# Substitutions in a minibinder against a SnoaL-like protein

The target is a SnoaL-like domain-containing protein, and the sequence here may be just one domain of it.

Target sequence: MDTKTLIATYFEAFNAGQTDRMLDLLHDEVEHHVNEGQIRKGKDLFARFNAHMTECYRENLTDMVIFANEAGDRAAAEFVVNGTYLSTDEGLPPANGQTYRLPAGSFFTIRDGKISRVTTYYNLADWMRQVAG

Starting minibinder, 71 residues: MSRAELEREKRRLEDLIRRLKPQIRRAERMIARAKKEGKDYTFLSIVLAIMKEILAEARQELAEVRAQLGQ

Computed backbone of the complex, before any changes:
């Protein structure tokens, strides 16, 4: 309902591993703009991406600050990803239980009381240097 | 940097180089396969470029460490 509360609830669900709660907050036509990746449309692709991430990584988001514009149709979040690299994500350096700490930001659009775009940015090279070795 | 610290850094860099090479080759094969199958390989190309940068940096650092050890 309130945009900041919507975004806070989305991240709470992420940290709790509650994918169904996250999906309920998304618009049916949600766009997922993955860092350095293709834009994915719809809840099915969003869910598949989250399942893959959960297979390879365990992540907890901290130091969260949420912003929204006056109209409530745009939001941003600044946070830190605290993660463990559990299973090799194909094409990336091998997983060996490495931990990492990664500053990140996400940007959102809201339509009809639902999140209609999630864009996430982080420094991929920084992450790769942390997990490579 | 002490000699003990240099020897630890040398071993770290040697191990890193040894581990990166097969991962670079794997990424290259995955990209080649994606091209043949008409699949997108943009993300993997970025990953490959970063691994090559890490490898080049590791080789440069190893040469510097070896020079400080008199090797």

The site combines a target helix (Leu124, Ala125, Met128, Arg129, Ala132) with target loops around Glu36 and from Glu90 to Pro94. The binder faces it mainly with helices 1 and 2. All structures and outcomes here are computed predictions, so real binding may differ.

Each step applies substitutions to the reference, meaning the best design so far. Residues belong to the binder unless marked as the target's.

## Step 1: Asp40Ser + Phe43Tyr + Ile46Tyr

Loop residue Asp40 grazes target Gln38. On helix 2, Phe43 rests against target Glu36 and Leu92, and Ile46 against target Glu36.

By the model, this variant is less likely to bind, so the starting design remains the reference. Ser40 has no stable contact, both tyrosines meet target Glu36 and Leu124, and position 43 leaves target Leu92. Neighbouring tyrosines may be too bulky here, but the three effects cannot be separated.

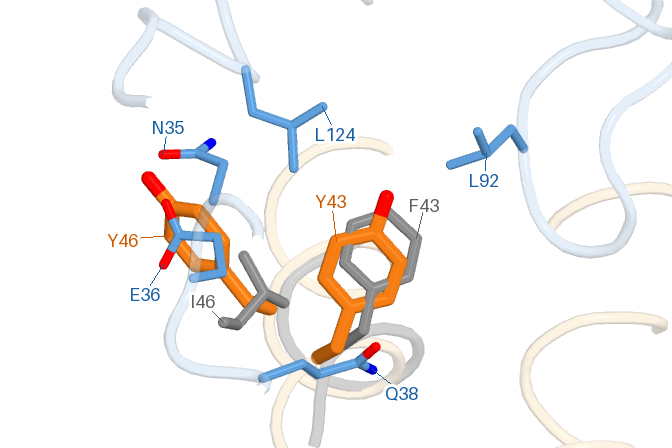
Phe43Tyr and Ile46Tyr, with old side chains gray, new ones orange, and target residues including Glu36, Leu92 and Leu124 blue. These views use one predicted model apiece and draw its polar contacts as dashes; only those that persist from model to model count as bonds in the text.

## Step 2: Arg19Leu

Arg19, on helix 1, hydrogen-bonds to the backbone of target Ala132.

The model finds the leucine version more likely to bind, and it becomes the reference. Leu19 trades the hydrogen bond for packing against target Pro94. Covering a nonpolar proline ring may be worth more than a bond that pins down a flexible, charged side chain.

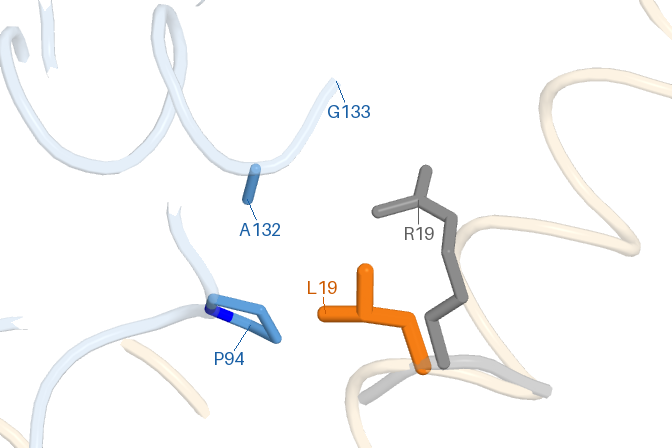
Arg19Leu beside target Pro94, Ala132 and Gly133.

## Step 3: Gln23Trp

One turn along helix 1, Gln23 lies against target Pro94.

Predicted binding becomes less likely, and the substitution is dropped. Trp23 hydrogen-bonds to the target's Leu92 backbone and contacts target Leu92, Pro93 and Met128. Elsewhere, Asp40 loses the packing it has in the reference with target Gln38, and Ile46 leaves target Glu36. Fitting the large ring here may lever the other end of the interface away.

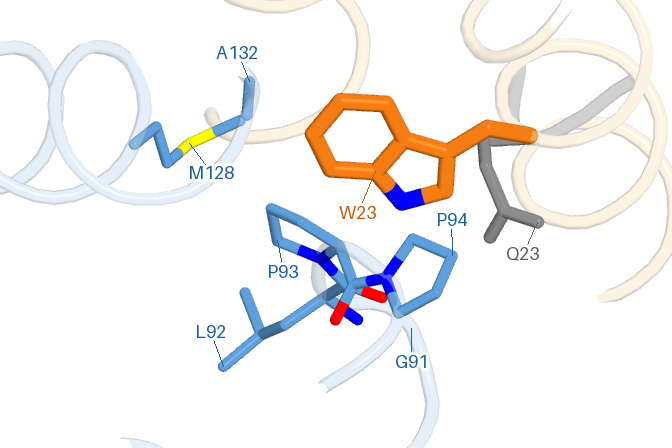
Gln23Trp with target Leu92, Pro93, Pro94 and Met128.

## Step 4: Asp40Asn + Val47Leu + Met51Ser

Asp40 sits against target Gln38. In the middle of helix 2, Val47 touches target Leu92 and Met128, and Met51 also meets that methionine.

The model rates this combination far less likely to bind, so the reference stands. Leu47 keeps the same partners, but Asn40 has no steady contact, Ser51 only brushes target Met128, and Leu19 and Gln23 both leave target Pro94. A small polar serine plausibly leaves the hydrophobic centre underfilled, although the other substitutions may share the blame.

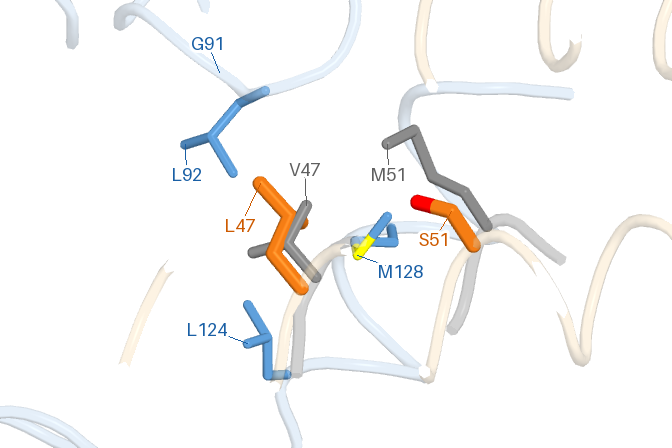
Val47Leu and Met51Ser near target Leu92, Leu124 and Met128.

## Step 5: Met30Gln

Met30, on helix 1, covers target Glu90 and Gly91.

With glutamine, the design is less likely to bind in the model, and methionine stays. Gln30 hardly reaches target Gly91, and Asp40 comes off target Gln38. Glycine leaves the loop backbone accessible, which probably suits a pliable nonpolar side chain better than an amide that prefers water.

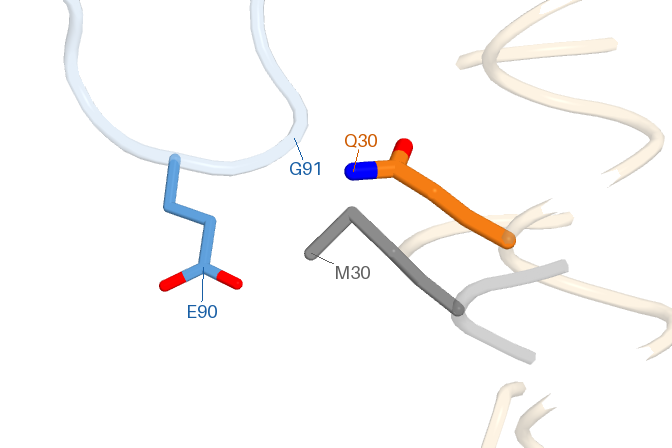
Met30Gln opposite target Glu90 and Gly91.

## Step 6: Val47Ile

Val47 nestles against target Leu92 and Met128, and isoleucine extends it by one carbon.

The change makes binding less likely by the model and is not kept. Ile47 retains both partners and adds target Leu124, so the contacts alone do not explain the result. The space may simply be too tight for more than valine.

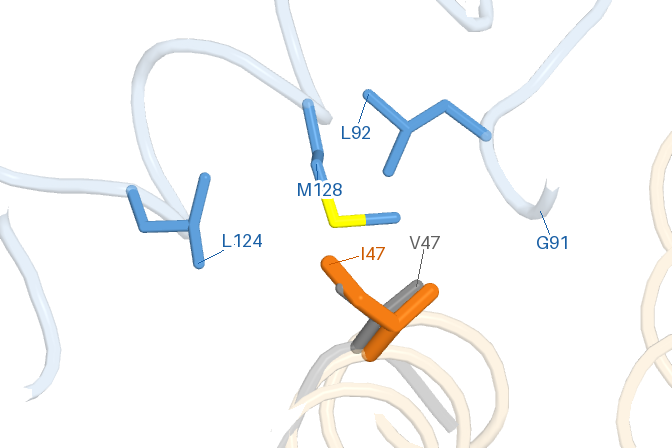
Val47Ile among target Leu92, Leu124 and Met128.

## Step 7: Ile46Tyr

Ile46, which leans on target Glu36, now receives the tyrosine from step 1 alone.

The prediction is a design less likely to bind, leaving the reference unchanged. Tyr46 still touches target Glu36, but Phe43 no longer does. The new ring may compete with its neighbour for room along this loop.

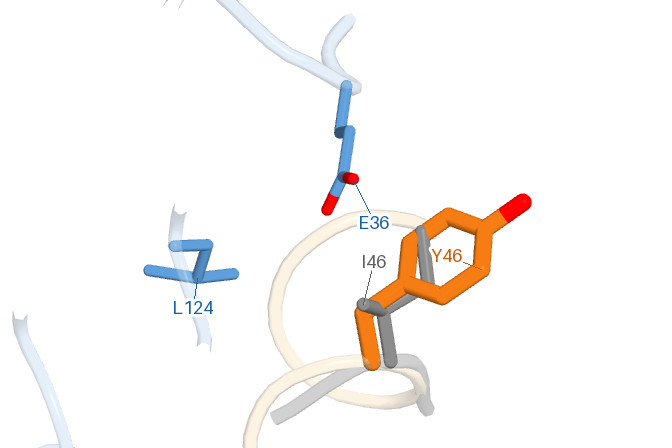
Ile46Tyr with target Glu36 and Leu124.

## Step 8: Gln23Ala

Gln23, in contact with target Pro94, is trimmed to a methyl side chain.

The model considers the variant about as likely to bind, and the reference keeps glutamine. Ala23 makes no lasting contact, while Arg26 gains a salt bridge to target Glu90 and Met51 reaches target Pro93. Either glutamine contributes little or these gains offset its removal.

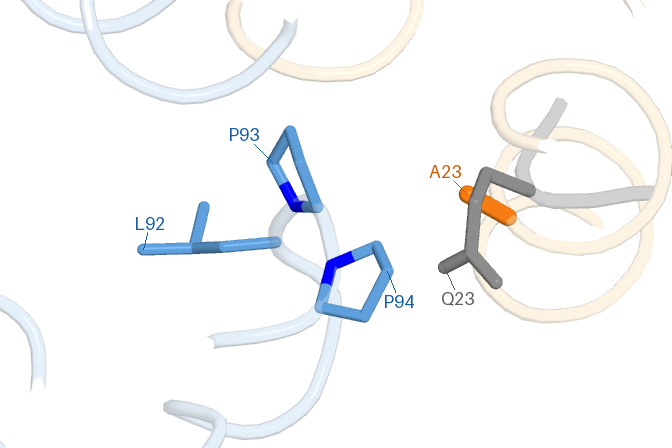
Gln23Ala beside target Leu92, Pro93 and Pro94.

## Step 9: Leu19Arg + Gln23Trp + Phe43Arg

Leu19 and Gln23 share target Pro94, and in this reference Phe43 touches target Glu36, Leu92 and Leu124.

Binding is less likely according to the model, so none of the three is retained. Arg19 regains its bond to the backbone of target Ala132. Trp23 bonds to the backbone of target Leu92 and lies along target Leu92 to Pro94. Arg43 forms salt bridges with target Glu36 and Asp89 but loses target Leu124.

Arg19 and Trp23 have each fared worse than their alternatives already, which may explain the result. The salt bridges do not rescue the combination.

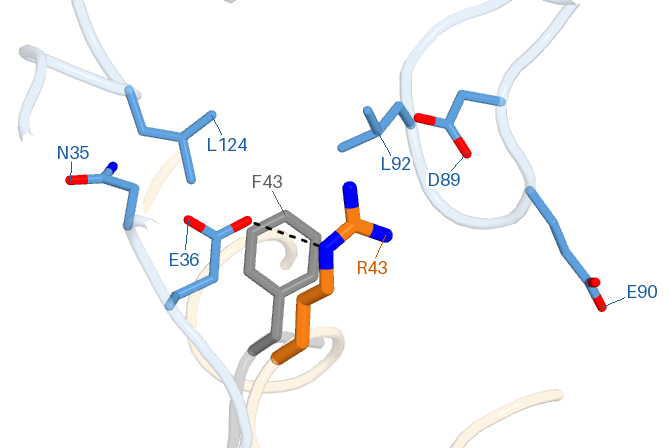
Phe43Arg with target Glu36, Asp89, Leu92 and Leu124.

## Step 10: Arg12Tyr

Arg12, early in helix 1, has no regular contact with the target.

The model judges the tyrosine variant less likely to bind, and it is discarded. Tyr12 also stays clear of the target, while Leu19 shifts from target Pro94 to Gly133. The effect seems indirect, perhaps through the placement of helix 1.

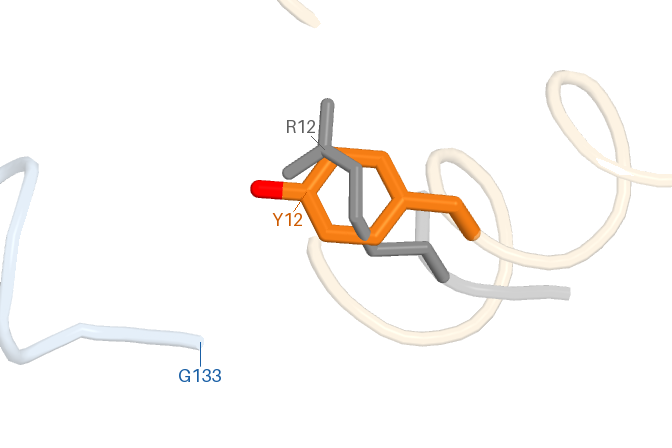
Arg12Tyr shown with target Gly133.

## Step 11: Met51Tyr

Met51, on helix 2, rests against target Met128.

This design is more likely to bind, by the model, and Tyr51 joins Leu19 in the reference. The tyrosine keeps target Met128, adds target Pro93, and hydrogen-bonds to the backbone of target Gly91 and Leu92. It probably helps by bridging the target's helix and loop, with a ring for packing and a hydroxyl for the backbone. Leu19 loses target Pro94, so that contact appears dispensable here.

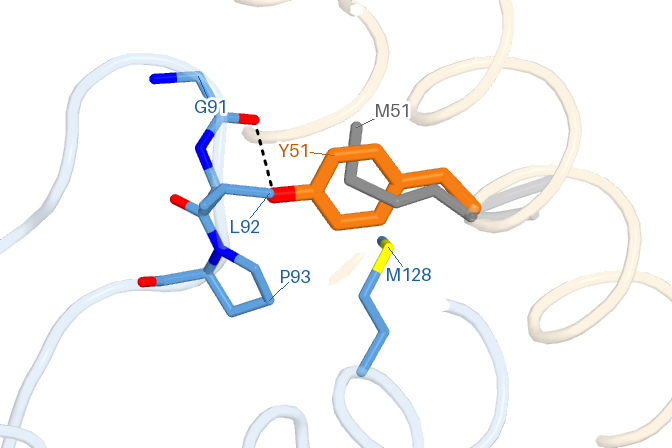
Met51Tyr with target Gly91, Leu92, Pro93 and Met128.

## Step 12: Gln23Val + Ile46His + Tyr51Ile

Gln23 touches target Pro94, Ile46 touches target Glu36, and Tyr51 links the target's loop to its Met128.

Together these substitutions make modelled binding less likely, and the reference holds. Val23 meets target Leu92 and Pro93, His46 hydrogen-bonds to target Glu36, Arg26 pairs with target Glu90, and Leu44 reaches target Gly91. However, Ile51 keeps only target Met128, which Ile54 loses. Removing the tyrosine's backbone bonds may outweigh the gains, though it is not tested alone.

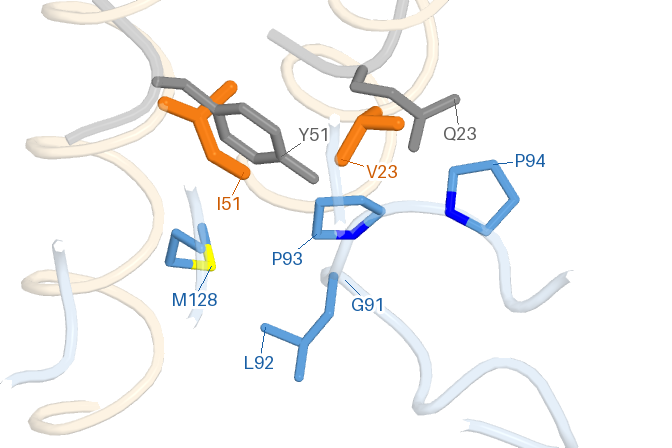
Tyr51Ile and Gln23Val near target Leu92, Pro93 and Met128.

## Step 13: Leu16Ala + Met30Gln + Tyr51Leu

On helix 1, Leu16 contacts target Ala132 and Met30 covers target Glu90 and Gly91. Tyr51 holds the target's loop backbone, Pro93 and Met128.

The resulting design is predicted to be less likely to bind and is set aside. Ala16 and Gln30 only skim the target, and Leu51 retains just target Met128. Leu19 and Leu20 pick up target Gly133, while Ile46 loses target Glu36 and Val47 loses target Leu92. Met30Gln is unfavorable by itself, and the two smaller side chains may loosen the fit further.

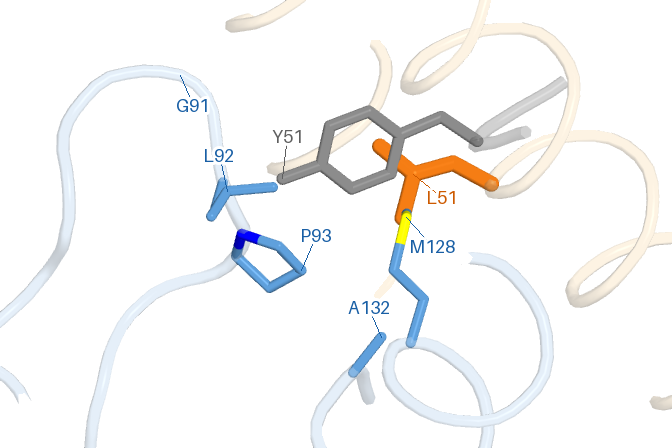
Tyr51Leu with target Gly91, Leu92, Pro93 and Met128.

## Step 14: Glu53Gln

Glu53, on helix 2, makes only glancing contact with target Arg129.

The modelled likelihood of binding is essentially unchanged, so the reference is retained. Gln53 is just as peripheral, suggesting that the charge matters little. It is Glu57 that forms the salt bridge to this arginine.

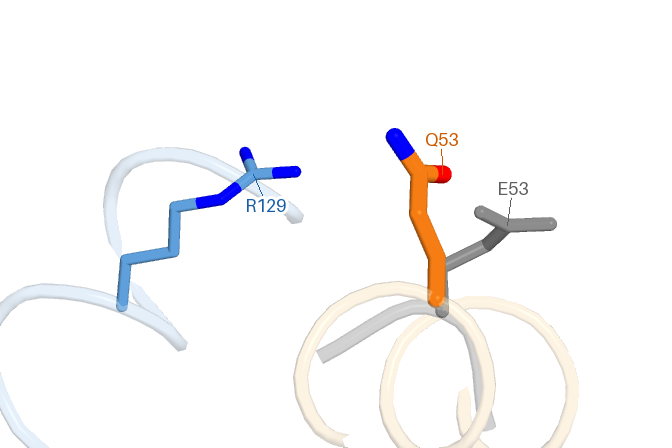
Glu53Gln beside target Arg129.

## Step 15: Gln23Tyr + Val47Asn + Ile50Met

Gln23 meets target Pro94, and Val47 meets target Leu92 and Met128. Ile50 sits on the target helix at Leu124, Ala125 and Met128.

By the model, the variant is far less likely to bind, and it is not carried forward. The binder adopts a different pose. Asn47 hydrogen-bonds to target Asp89 and the backbone of target Glu90, Met50 lies against target Leu92 and Leu124, and Tyr23 covers target Leu92, Pro93 and Met128.

Positions 47 and 50 both give up target Met128. Replacing their branched hydrophobic side chains with a polar one and a flexible one may remove what holds helix 2 in register.

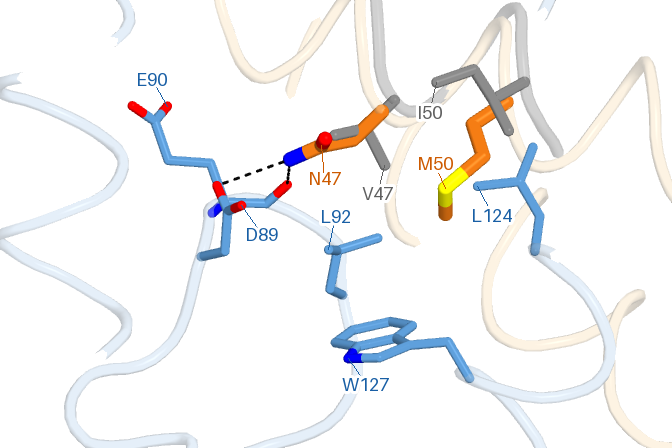
Val47Asn and Ile50Met near target Asp89, Glu90, Leu92 and Leu124, with the old binder overlaid on the new pose.

## Step 16: Pro22Ile + Gln23Trp + Glu53Gln

Pro22, within helix 1, has no persistent target contact. Gln23 touches target Pro94, and Glu53 grazes target Arg129.

The model finds this combination more likely to bind, making it the reference. Ile22 stays off the target and Gln53 remains marginal. Trp23 lies against target Pro93, Pro94 and Ala132, without the bond to target Leu92 seen in steps 3 and 9.

Replacing proline may relax the helix and seat the tryptophan differently. Alternatively, Tyr51 may now occupy the space near target Leu92 and steer the ring elsewhere. No variant separates these explanations, so the credit goes to the combination.

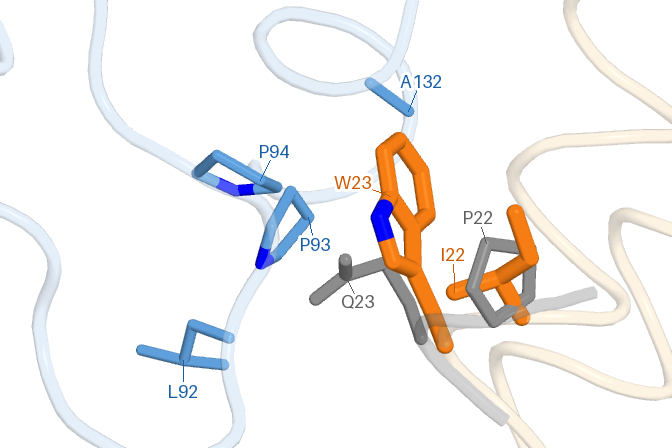
Gln23Trp and Pro22Ile with target Pro93, Pro94 and Ala132.

## The final design

The best design comes from step 16 and carries Arg19Leu + Pro22Ile + Gln23Trp + Met51Tyr + Glu53Gln. By the model, it is far more likely to bind than the start.

Final sequence: MSRAELEREKRRLEDLIRLLKIWIRRAERMIARAKKEGKDYTFLSIVLAIYKQILAEARQELAEVRAQLGQ

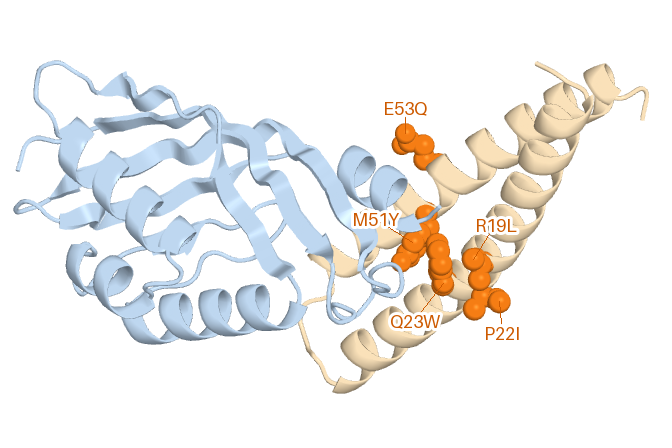
The final complex, with the target pale blue, the binder pale orange, and side chains that differ from the start as orange spheres.

## What this target wants from a binder

The predictions favor a hydrophobic helix 2 face, with Phe43, Val47, Ile50 and Ile54 covering target Leu92, Leu124 and Met128. At position 51 they favor tyrosine, which both packs and bonds to the target's loop backbone. Around this core, the best design keeps Asp40 at target Gln38, Ile46 at target Glu36 and Glu57 paired with target Arg129.

On helix 1, they prefer methionine to glutamine at 30 and leucine to arginine at 19, while Leu16 stays against target Ala132. Trp23 over the target's prolines is favored only in the design that also has Ile22, Tyr51 and Gln53.

The predictions argue against isoleucine at 47, tyrosine at 12 or 46, and combinations that remove Tyr51 or put small polar residues at 47 or 51. Added hydrogen bonds and salt bridges do not rescue designs that give up central packing.